The target is an HPt domain-containing protein from Pseudomonadota.

Target sequence: MSEPQNPGSPGATPPSAPAGLDAVALGRLRELDPDGRHGVLQRVLTAFETSLSRMLVQLAAEREGGNAAVVAGVAHTLKSSSASVGALELARACAEVEHRLRTGEPGSLGGDIERLTLAGESALATVRAMLRP

Starting nanobody, numbered sequentially along the chain: QVQLVETGGGLVQPGGSLKLSCAASGSISDLSAMGWYRQAPGKQRELVATMVFGVPIISEDSVKGRFTISRDNAKNTVYLQMNSLKPEDTAVYYCNAQSYVGGRYDYWGQGTQVTVSS

The two are predicted to dock like this:
């Protein structure tokens, strides 16, 4: 009944590979629609692309004297959606930025925005390439 | 740790309706998907419907148009509205939730019985 638990690898040195979405996450989406007849993968990736595009615009608006609450909200929203599609570096960046902003650890909002933007633009490019035939 | 509690099952006549609820509690901030599977006697468990970050997915043509999945994020609850019920919908319905943040975690409820019979 239960699937094996993947404990995650917080201490590992995972490369932040910009090239791909996590194969396990994509595999689970494909298992919901094994013959592709319902278009599940395409529907989920399209929804993610739309949401991510909007949030990158929101982040850009906060670059100069921005609102930390807005940035934390973006990080919160993208954390689970990026994980669901296998954009794992973006999911990790979101979790870490959200944690820093919640706890007040040293850092800068500009650095947070830059990190989310770079990971988000990489994920967006990957998703768009998958959606274009 | 996430705990899932299903409610709303029961006995109903063919053509009737039921609404199942699954409330999540515990460490729920990172759940990426919530949905429903069912298992009839002598059969393997099968996906009925799931919601992946707001995208509803209905698994089978035989339930398409009859079942609807929805989610109330404020209550961390997912619902399965089941209309035009048929005897072949008789099964134990299980809530499932998944998290991918910080690793992959898969959570199951205890199940709720749905029986469609005259």
């Amino acid at each position: 009944m239960s699937e094996p638990q993947n404990p995650g690898s917080p201490g590992a040195t995972p490369p932040s590979a910009p090239a791909g979405l996590d194969a396990v996450a994509l595999g689970r989406l494909r298992e919901l629609d094994p013959d592709g007849r319902h278009g599940v993968l395409q529907r989920v990736l399209t929804a993610f692309e739309t949401s991510l595009s909007r949030m990158l615009v929101q982040l850009a608006a906060e670059r100069e004297g921005g609102n930390a609450a807005v940035v934390a909200g973006v990080a919160h929203t993208l954390k689970s959606s990026s994980a669901s599609v296998g954009a794992l570096e973006l999911a990790r960046a979101c979790a870490e930025v959200e944690h820093r902003l919640r706890t007040g650890e040293p850092g800068s909002l500009g650095g947070d925005i830059e990190r989310l933007t770079l990971a988000g633009e990489s994920a967006l490019a990957t998703v768009r390439a998958m959606l274009r035939p | 740790q996430v705990q899932l509690v299903e409610t709303g099952g029961g006995l109903v006549q063919p053509g009737g309706s039921l609404k199942l609820s699954c409330a999540a509690s515990g460490s729920i901030s990172d759940l990426s998907a919530m949905g429903w599977y069912r298992q009839a006697p002598g059969k393997q468990r099968e996906l009925v419907a799931t919601m992946v970050f707001g995208v509803p997915i209905i698994s089978e043509d035989s339930v398409k148009g009859r079942f609807t999945i929805s989610r109330d994020n404020a209550k961390n609850t997912v619902y399965l509205q089941m209309n035009s019920l048929k005897p072949e919908d008789t099964a134990v319905y299980y809530c499932n939730a998944q998290s991918y943040v910080g690793g992959r975690y898969d959570y199951w409820g205890q199940g709720t019985q749905v029986t469609v019979s005259s």

All structures and effects described here come from a prediction model rather than from measurements, and real binding may differ.

Step 1 makes the mutation L31I in the binder's CDR1, where leucine only grazes the target's S80. Predicted binding is about the same, so the starting design remains the parent sequence, the best design so far and the one to be mutated next. Isoleucine is just as peripheral, although the binder's S32 gains a hydrogen bond to the target's S80 backbone and its F53 reaches the target's S84.

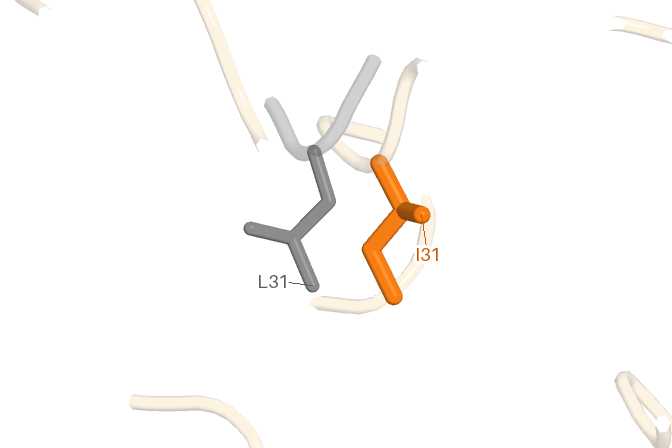
L31I is shown with the old side chain gray and the new one orange; target residues, blue in other close-ups, are too distant to be drawn. Dashes in these pictures mark polar contacts in a single prediction; only those that persist from model to model count as bonds in the text.

Step 2 is I57L in CDR2, where isoleucine rests against the target's V40. The mutation is predicted to weaken binding and is dropped. The model can no longer place the binder reliably. Since the two side chains are equally large and similarly hydrophobic, the position of the branch may matter here.

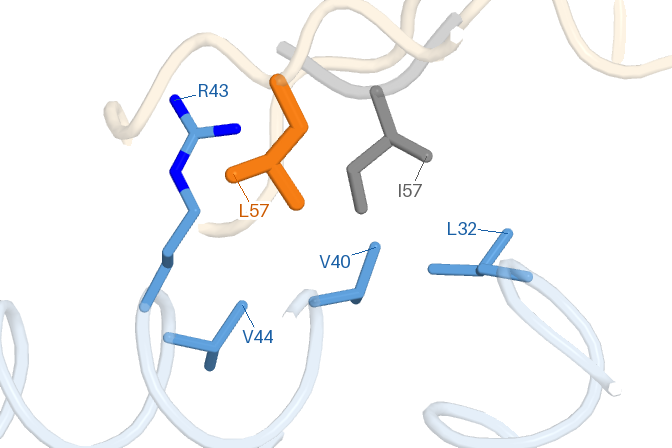
I57L is shown with target residues L32, V40, R43 and V44.

Step 3, R104Y, replaces a CDR3 arginine that lies against the target's R28. The variant is a better predicted binder and becomes the parent sequence. Tyrosine keeps the R28 contact, while the binder's F53 and V101 gain contacts with the target's S84 and S80, respectively. A likely reason is that an aromatic ring can lie along arginine without the repulsion between two positive charges.

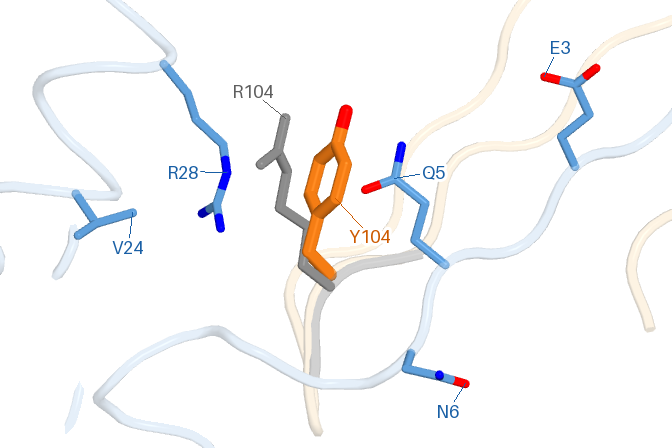
R104Y is shown with target residues including Q5, V24 and R28.

Step 4 combines F53Y/Y107K. In CDR2, F53 sits among the target's V44, A47, F48, S81 and S84, while Y107 in CDR3 makes no lasting contact. Predicted binding is much weaker, and both mutations are discarded. No dependable binding arrangement emerges. Burying a hydroxyl in a partly hydrophobic site could be costly, but its effect cannot be separated from that of Y107K.

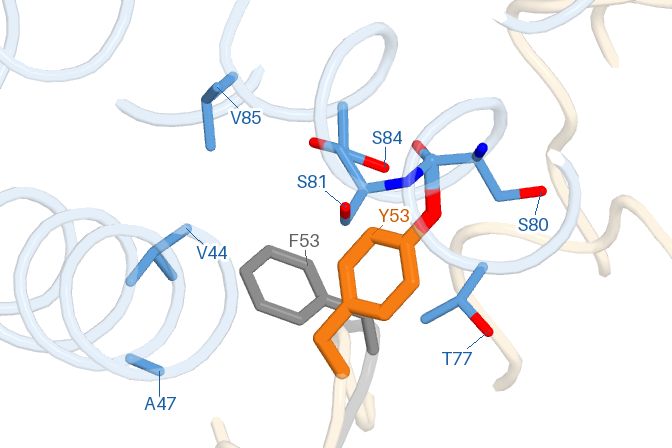
F53Y is shown with target residues including V44, A47, S81 and S84.

Step 5 tries F53L, changing the same phenylalanine that spans the target's V44, A47, F48, S81 and S84. This is expected to enhance affinity greatly, and it enters the parent sequence. Leucine keeps these contacts except for A47, and the binder's S32 gains a hydrogen bond to the target's S80 backbone. The smaller, still hydrophobic side chain may let the binder settle better against the helices.

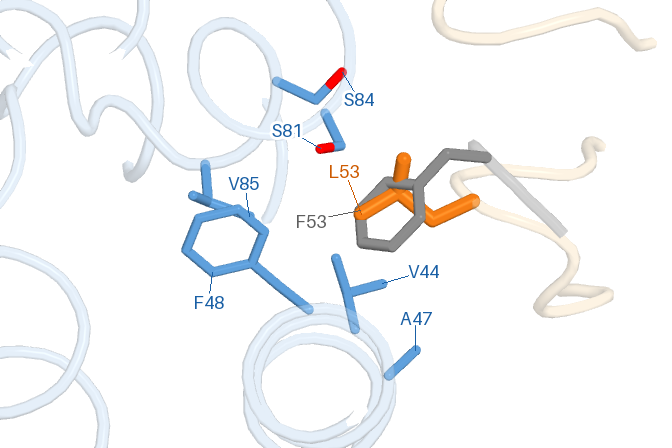
F53L is shown with target residues including V44, A47, F48, S81 and S84.

In step 6, D30T replaces the CDR1 aspartate that forms a salt bridge with the target's K79. The mutation is predicted to be harmless, but offers no gain and is not kept. Threonine only brushes the target's K79 and S80. The salt bridge may contribute little overall, as often happens when water competes for the charges.

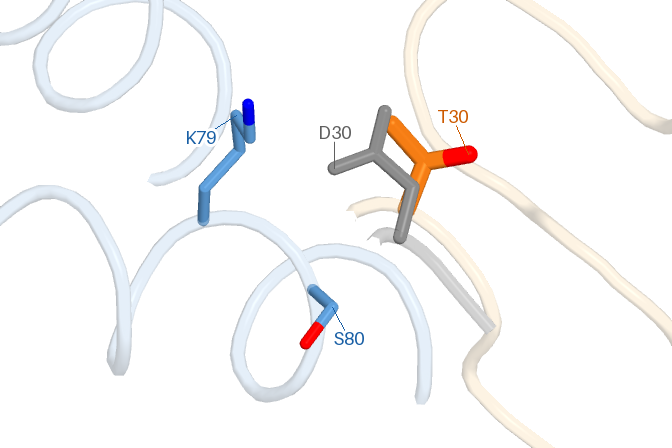
D30T is shown with target residues K79 and S80.

Step 7 is S29G, at a CDR1 serine in faint contact with the target's H76. Expected affinity hardly moves, so serine stays. Glycine skims the target's H76, K79 and S80, and the lost side chain was probably doing little.

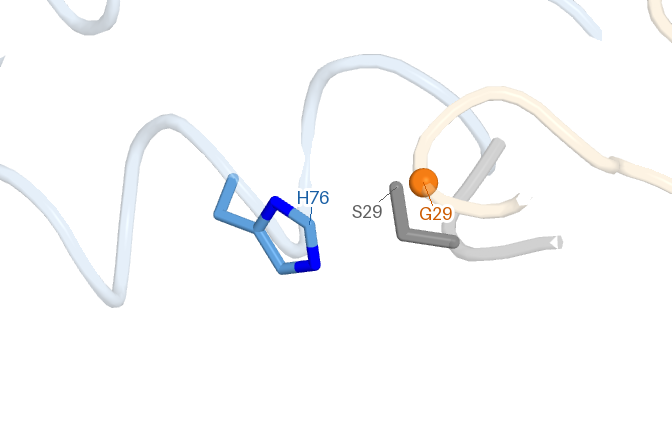
S29G is shown with target residue H76.

Step 8 makes S32T in CDR1, where serine hydrogen-bonds to the target's S84 and the backbone of S80. Predicted binding is essentially unchanged, and the parent sequence stands. Threonine leans on both residues without those hydrogen bonds, so added packing may offset their loss.

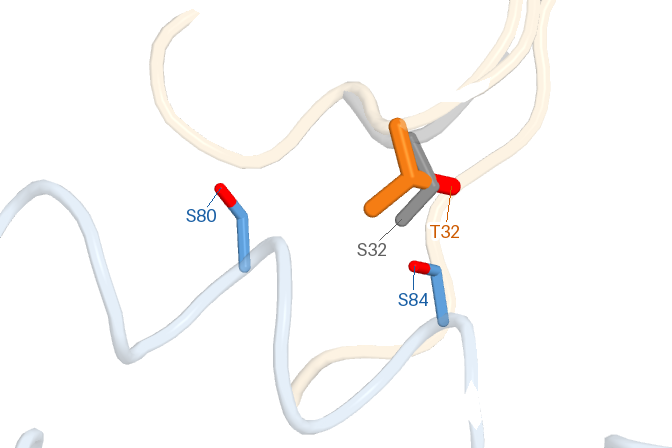
S32T is shown with target residues S80 and S84, with the old binder laid onto the new pose.

Step 9 pairs V52L/D106S. V52 in CDR2 touches the target's V44, and D106 in CDR3 has no consistent partner on the target. Together they are predicted to strengthen binding, and both are carried forward. L52 still meets V44 and S106 remains unengaged. The binder's S32 loses its hydrogen bond to the target's S84, and its L53 loses contact with V44. These contacts do not explain the gain, and neither mutation can be credited alone.

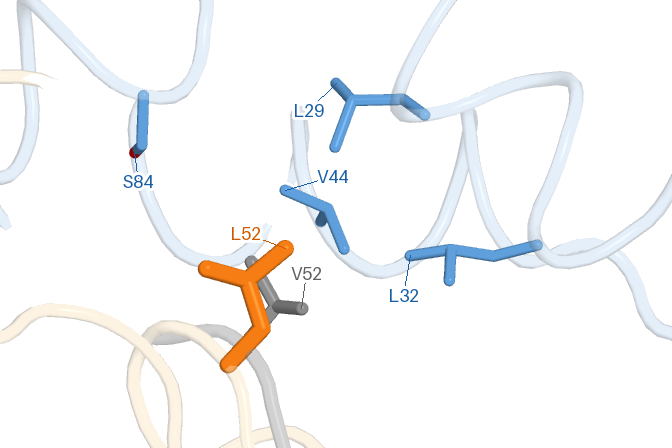
V52L is shown with target residues L29, L32, V44 and S84.

Step 10, S99N, changes a CDR3 serine that does not steadily touch the target. It is predicted to be neutral and is left out. Asparagine finds no partner either, which probably accounts for the lack of effect.

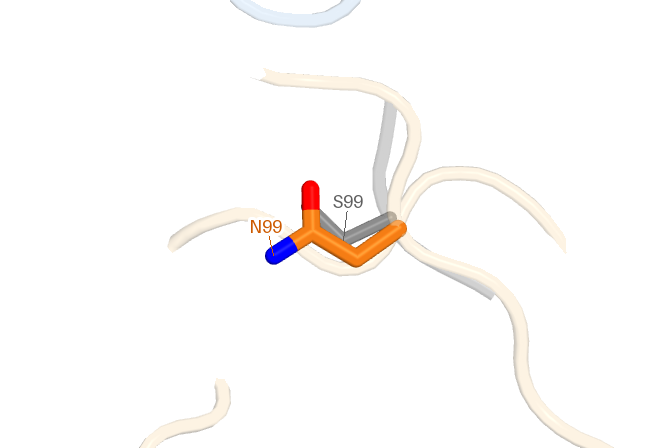
S99N is shown with no target residue near enough to be drawn.

Step 11 is L53E, at a leucine that in the current parent sequence rests on the target's S81. The result is a poorer predicted binder, so leucine is retained. Glutamate hydrogen-bonds to the target's S80 and S84 and lies against S81 and S84. The binder's S32 also gains hydrogen bonds, and its L52 reaches the target's L29. Even so, these additions may not repay the cost of stripping water from a charge near the target's hydrophobic V44 and F48.

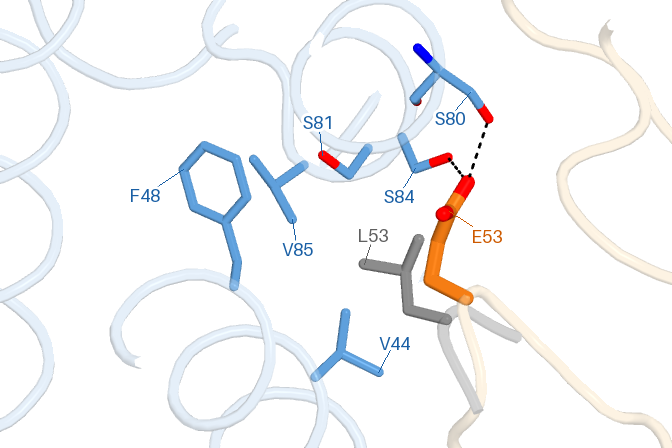
L53E is shown with target residues including V44, F48, S80, S81 and S84.

In step 12, Y100F removes the hydroxyl from a CDR3 tyrosine that contacts the target's R28, A83 and S84. Little change in affinity is expected, and tyrosine stays. Phenylalanine makes the same contacts, which suggests that the ring does the work.

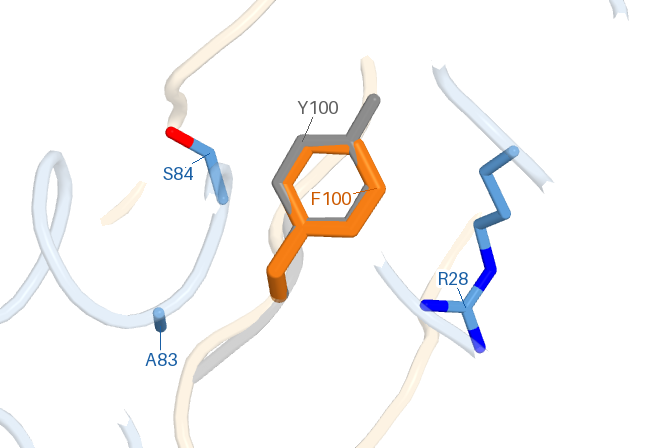
Y100F is shown with target residues R28, A83 and S84.

Step 13 returns to S32T, with the binder's serine now only lightly touching the target's S80 and S84. Here the mutation is predicted to be harmful and is rejected. Threonine presses against S84 but lacks the packing against S80 seen in step 8, where it was neutral. The intervening V52L/D106S may have shifted the fit so that an extra methyl group is less easily accommodated.

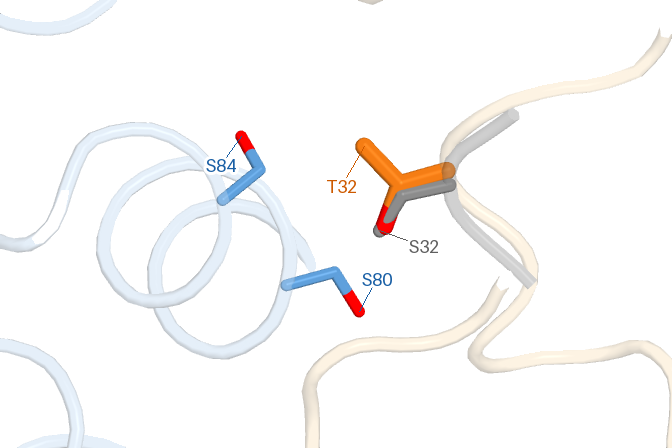
S32T is shown with target residues S80 and S84.

Step 14 combines S29D/L31I in CDR1. S29 grazes the target's H76, and L31 now has no persistent target contact. Predicted binding is stronger, and both mutations join the parent sequence. D29 lightly touches the target's H76 and S80, I31 remains unengaged, and the binder's L53 gains contact with the target's F48. Attraction between the aspartate and the target's nearby K79, or a subtle change in loop shape, might help. L31I alone was neutral in step 1, but that was a different background, so the credit stays with the pair.

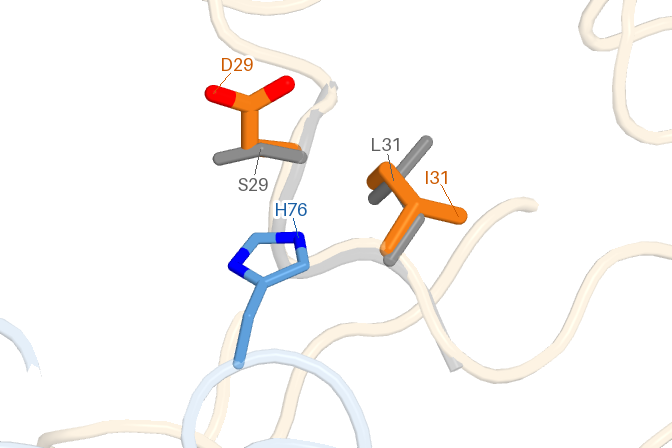
S29D/L31I is shown with target residue H76, with the old binder laid onto the new pose.

Step 15 makes V55Y/I57L in CDR2. V55 lies against the target's R43 and V44, and I57 against its L32 and V40. The pair is expected to reduce affinity sharply and is dropped. The binder's placement becomes uncertain, as it did with I57L alone. That mutation is therefore a plausible contributor, and the bulky tyrosine may add crowding.

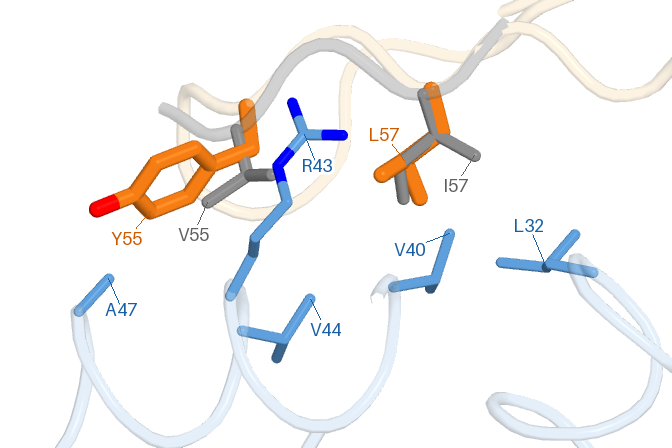
V55Y/I57L is shown with target residues L32, V40, R43, V44 and A47.

Step 16 tries L52R/P56L in CDR2. L52 contacts the target's V44, while the backbone of P56 hydrogen-bonds to the target's R43. This variant is a far poorer predicted binder and is not kept. L56 preserves the backbone bond, but R52 meets the target's L29 instead of V44. The binder's L53 loses the target's F48, while its Y100 picks up the target's A25. A charge among hydrophobic residues, the loss of proline's rigidity, or both could be responsible.

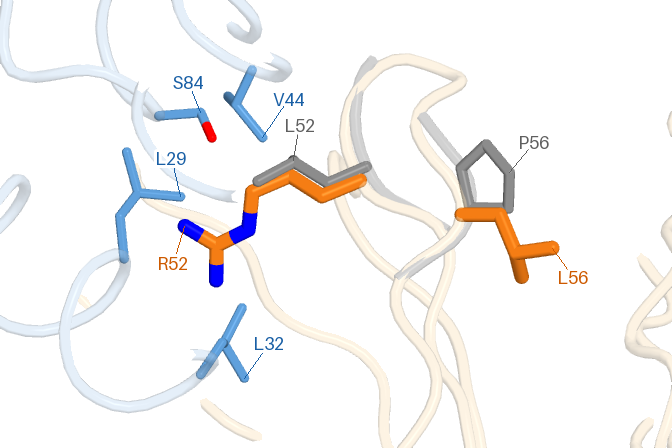
L52R/P56L is shown with target residues L29, L32, V44 and S84.

The best design overall is the parent sequence from step 14, carrying S29D/L31I/V52L/F53L/R104Y/D106S. It is a far better predicted binder than the starting nanobody, and its interface is modelled with confidence.

Final sequence: QVQLVETGGGLVQPGGSLKLSCAASGSIDDISAMGWYRQAPGKQRELVATMLLGVPIISEDSVKGRFTISRDNAKNTVYLQMNSLKPEDTAVYYCNAQSYVGGYYSYWGQGTQVTVSS

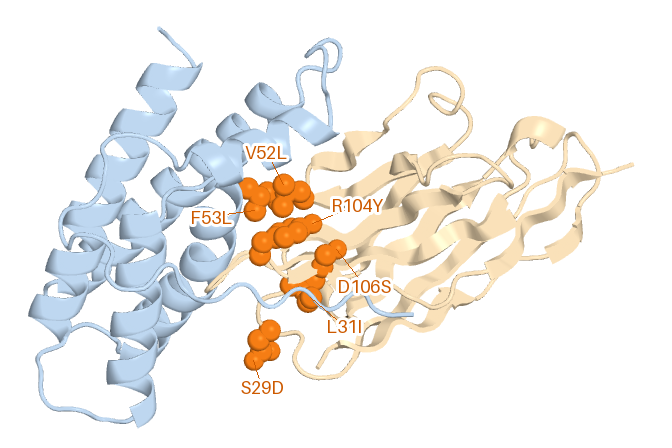
The final complex is shown with the target pale blue, the binder pale orange and the side chains that differ from the start as orange spheres.

Against this target, the predictions favor a well-fitted, mostly aliphatic CDR2 covering the target's L32, V40, V44 and F48. The clearest preference is at binder position 53, where leucine does much better than phenylalanine and better than glutamate. Around it, the binder's T50, L52, V55 and I57, together with framework L47, complete the packing. Polar links run from the binder's P56 backbone to the target's R43, and from its D61 to the target's R37.

In CDR3, the predictions favor aromatic rings beside the target's R28: tyrosine rather than arginine at position 104, and either tyrosine or phenylalanine at 100. The binder's V101 adds contact with the target's K79 and S80. CDR1 is more forgiving. D29 with I31 is favored as a pair, the D30 salt bridge appears dispensable, and serine is the safer choice at 32.

The predictions argue against a negative charge at binder position 53, even one that adds hydrogen bonds, and against leucine at 57. They also strongly disfavor F53Y/Y107K, V55Y/I57L and L52R/P56L as pairs, which suggests caution with added bulk or charge in the hydrophobic part of CDR2.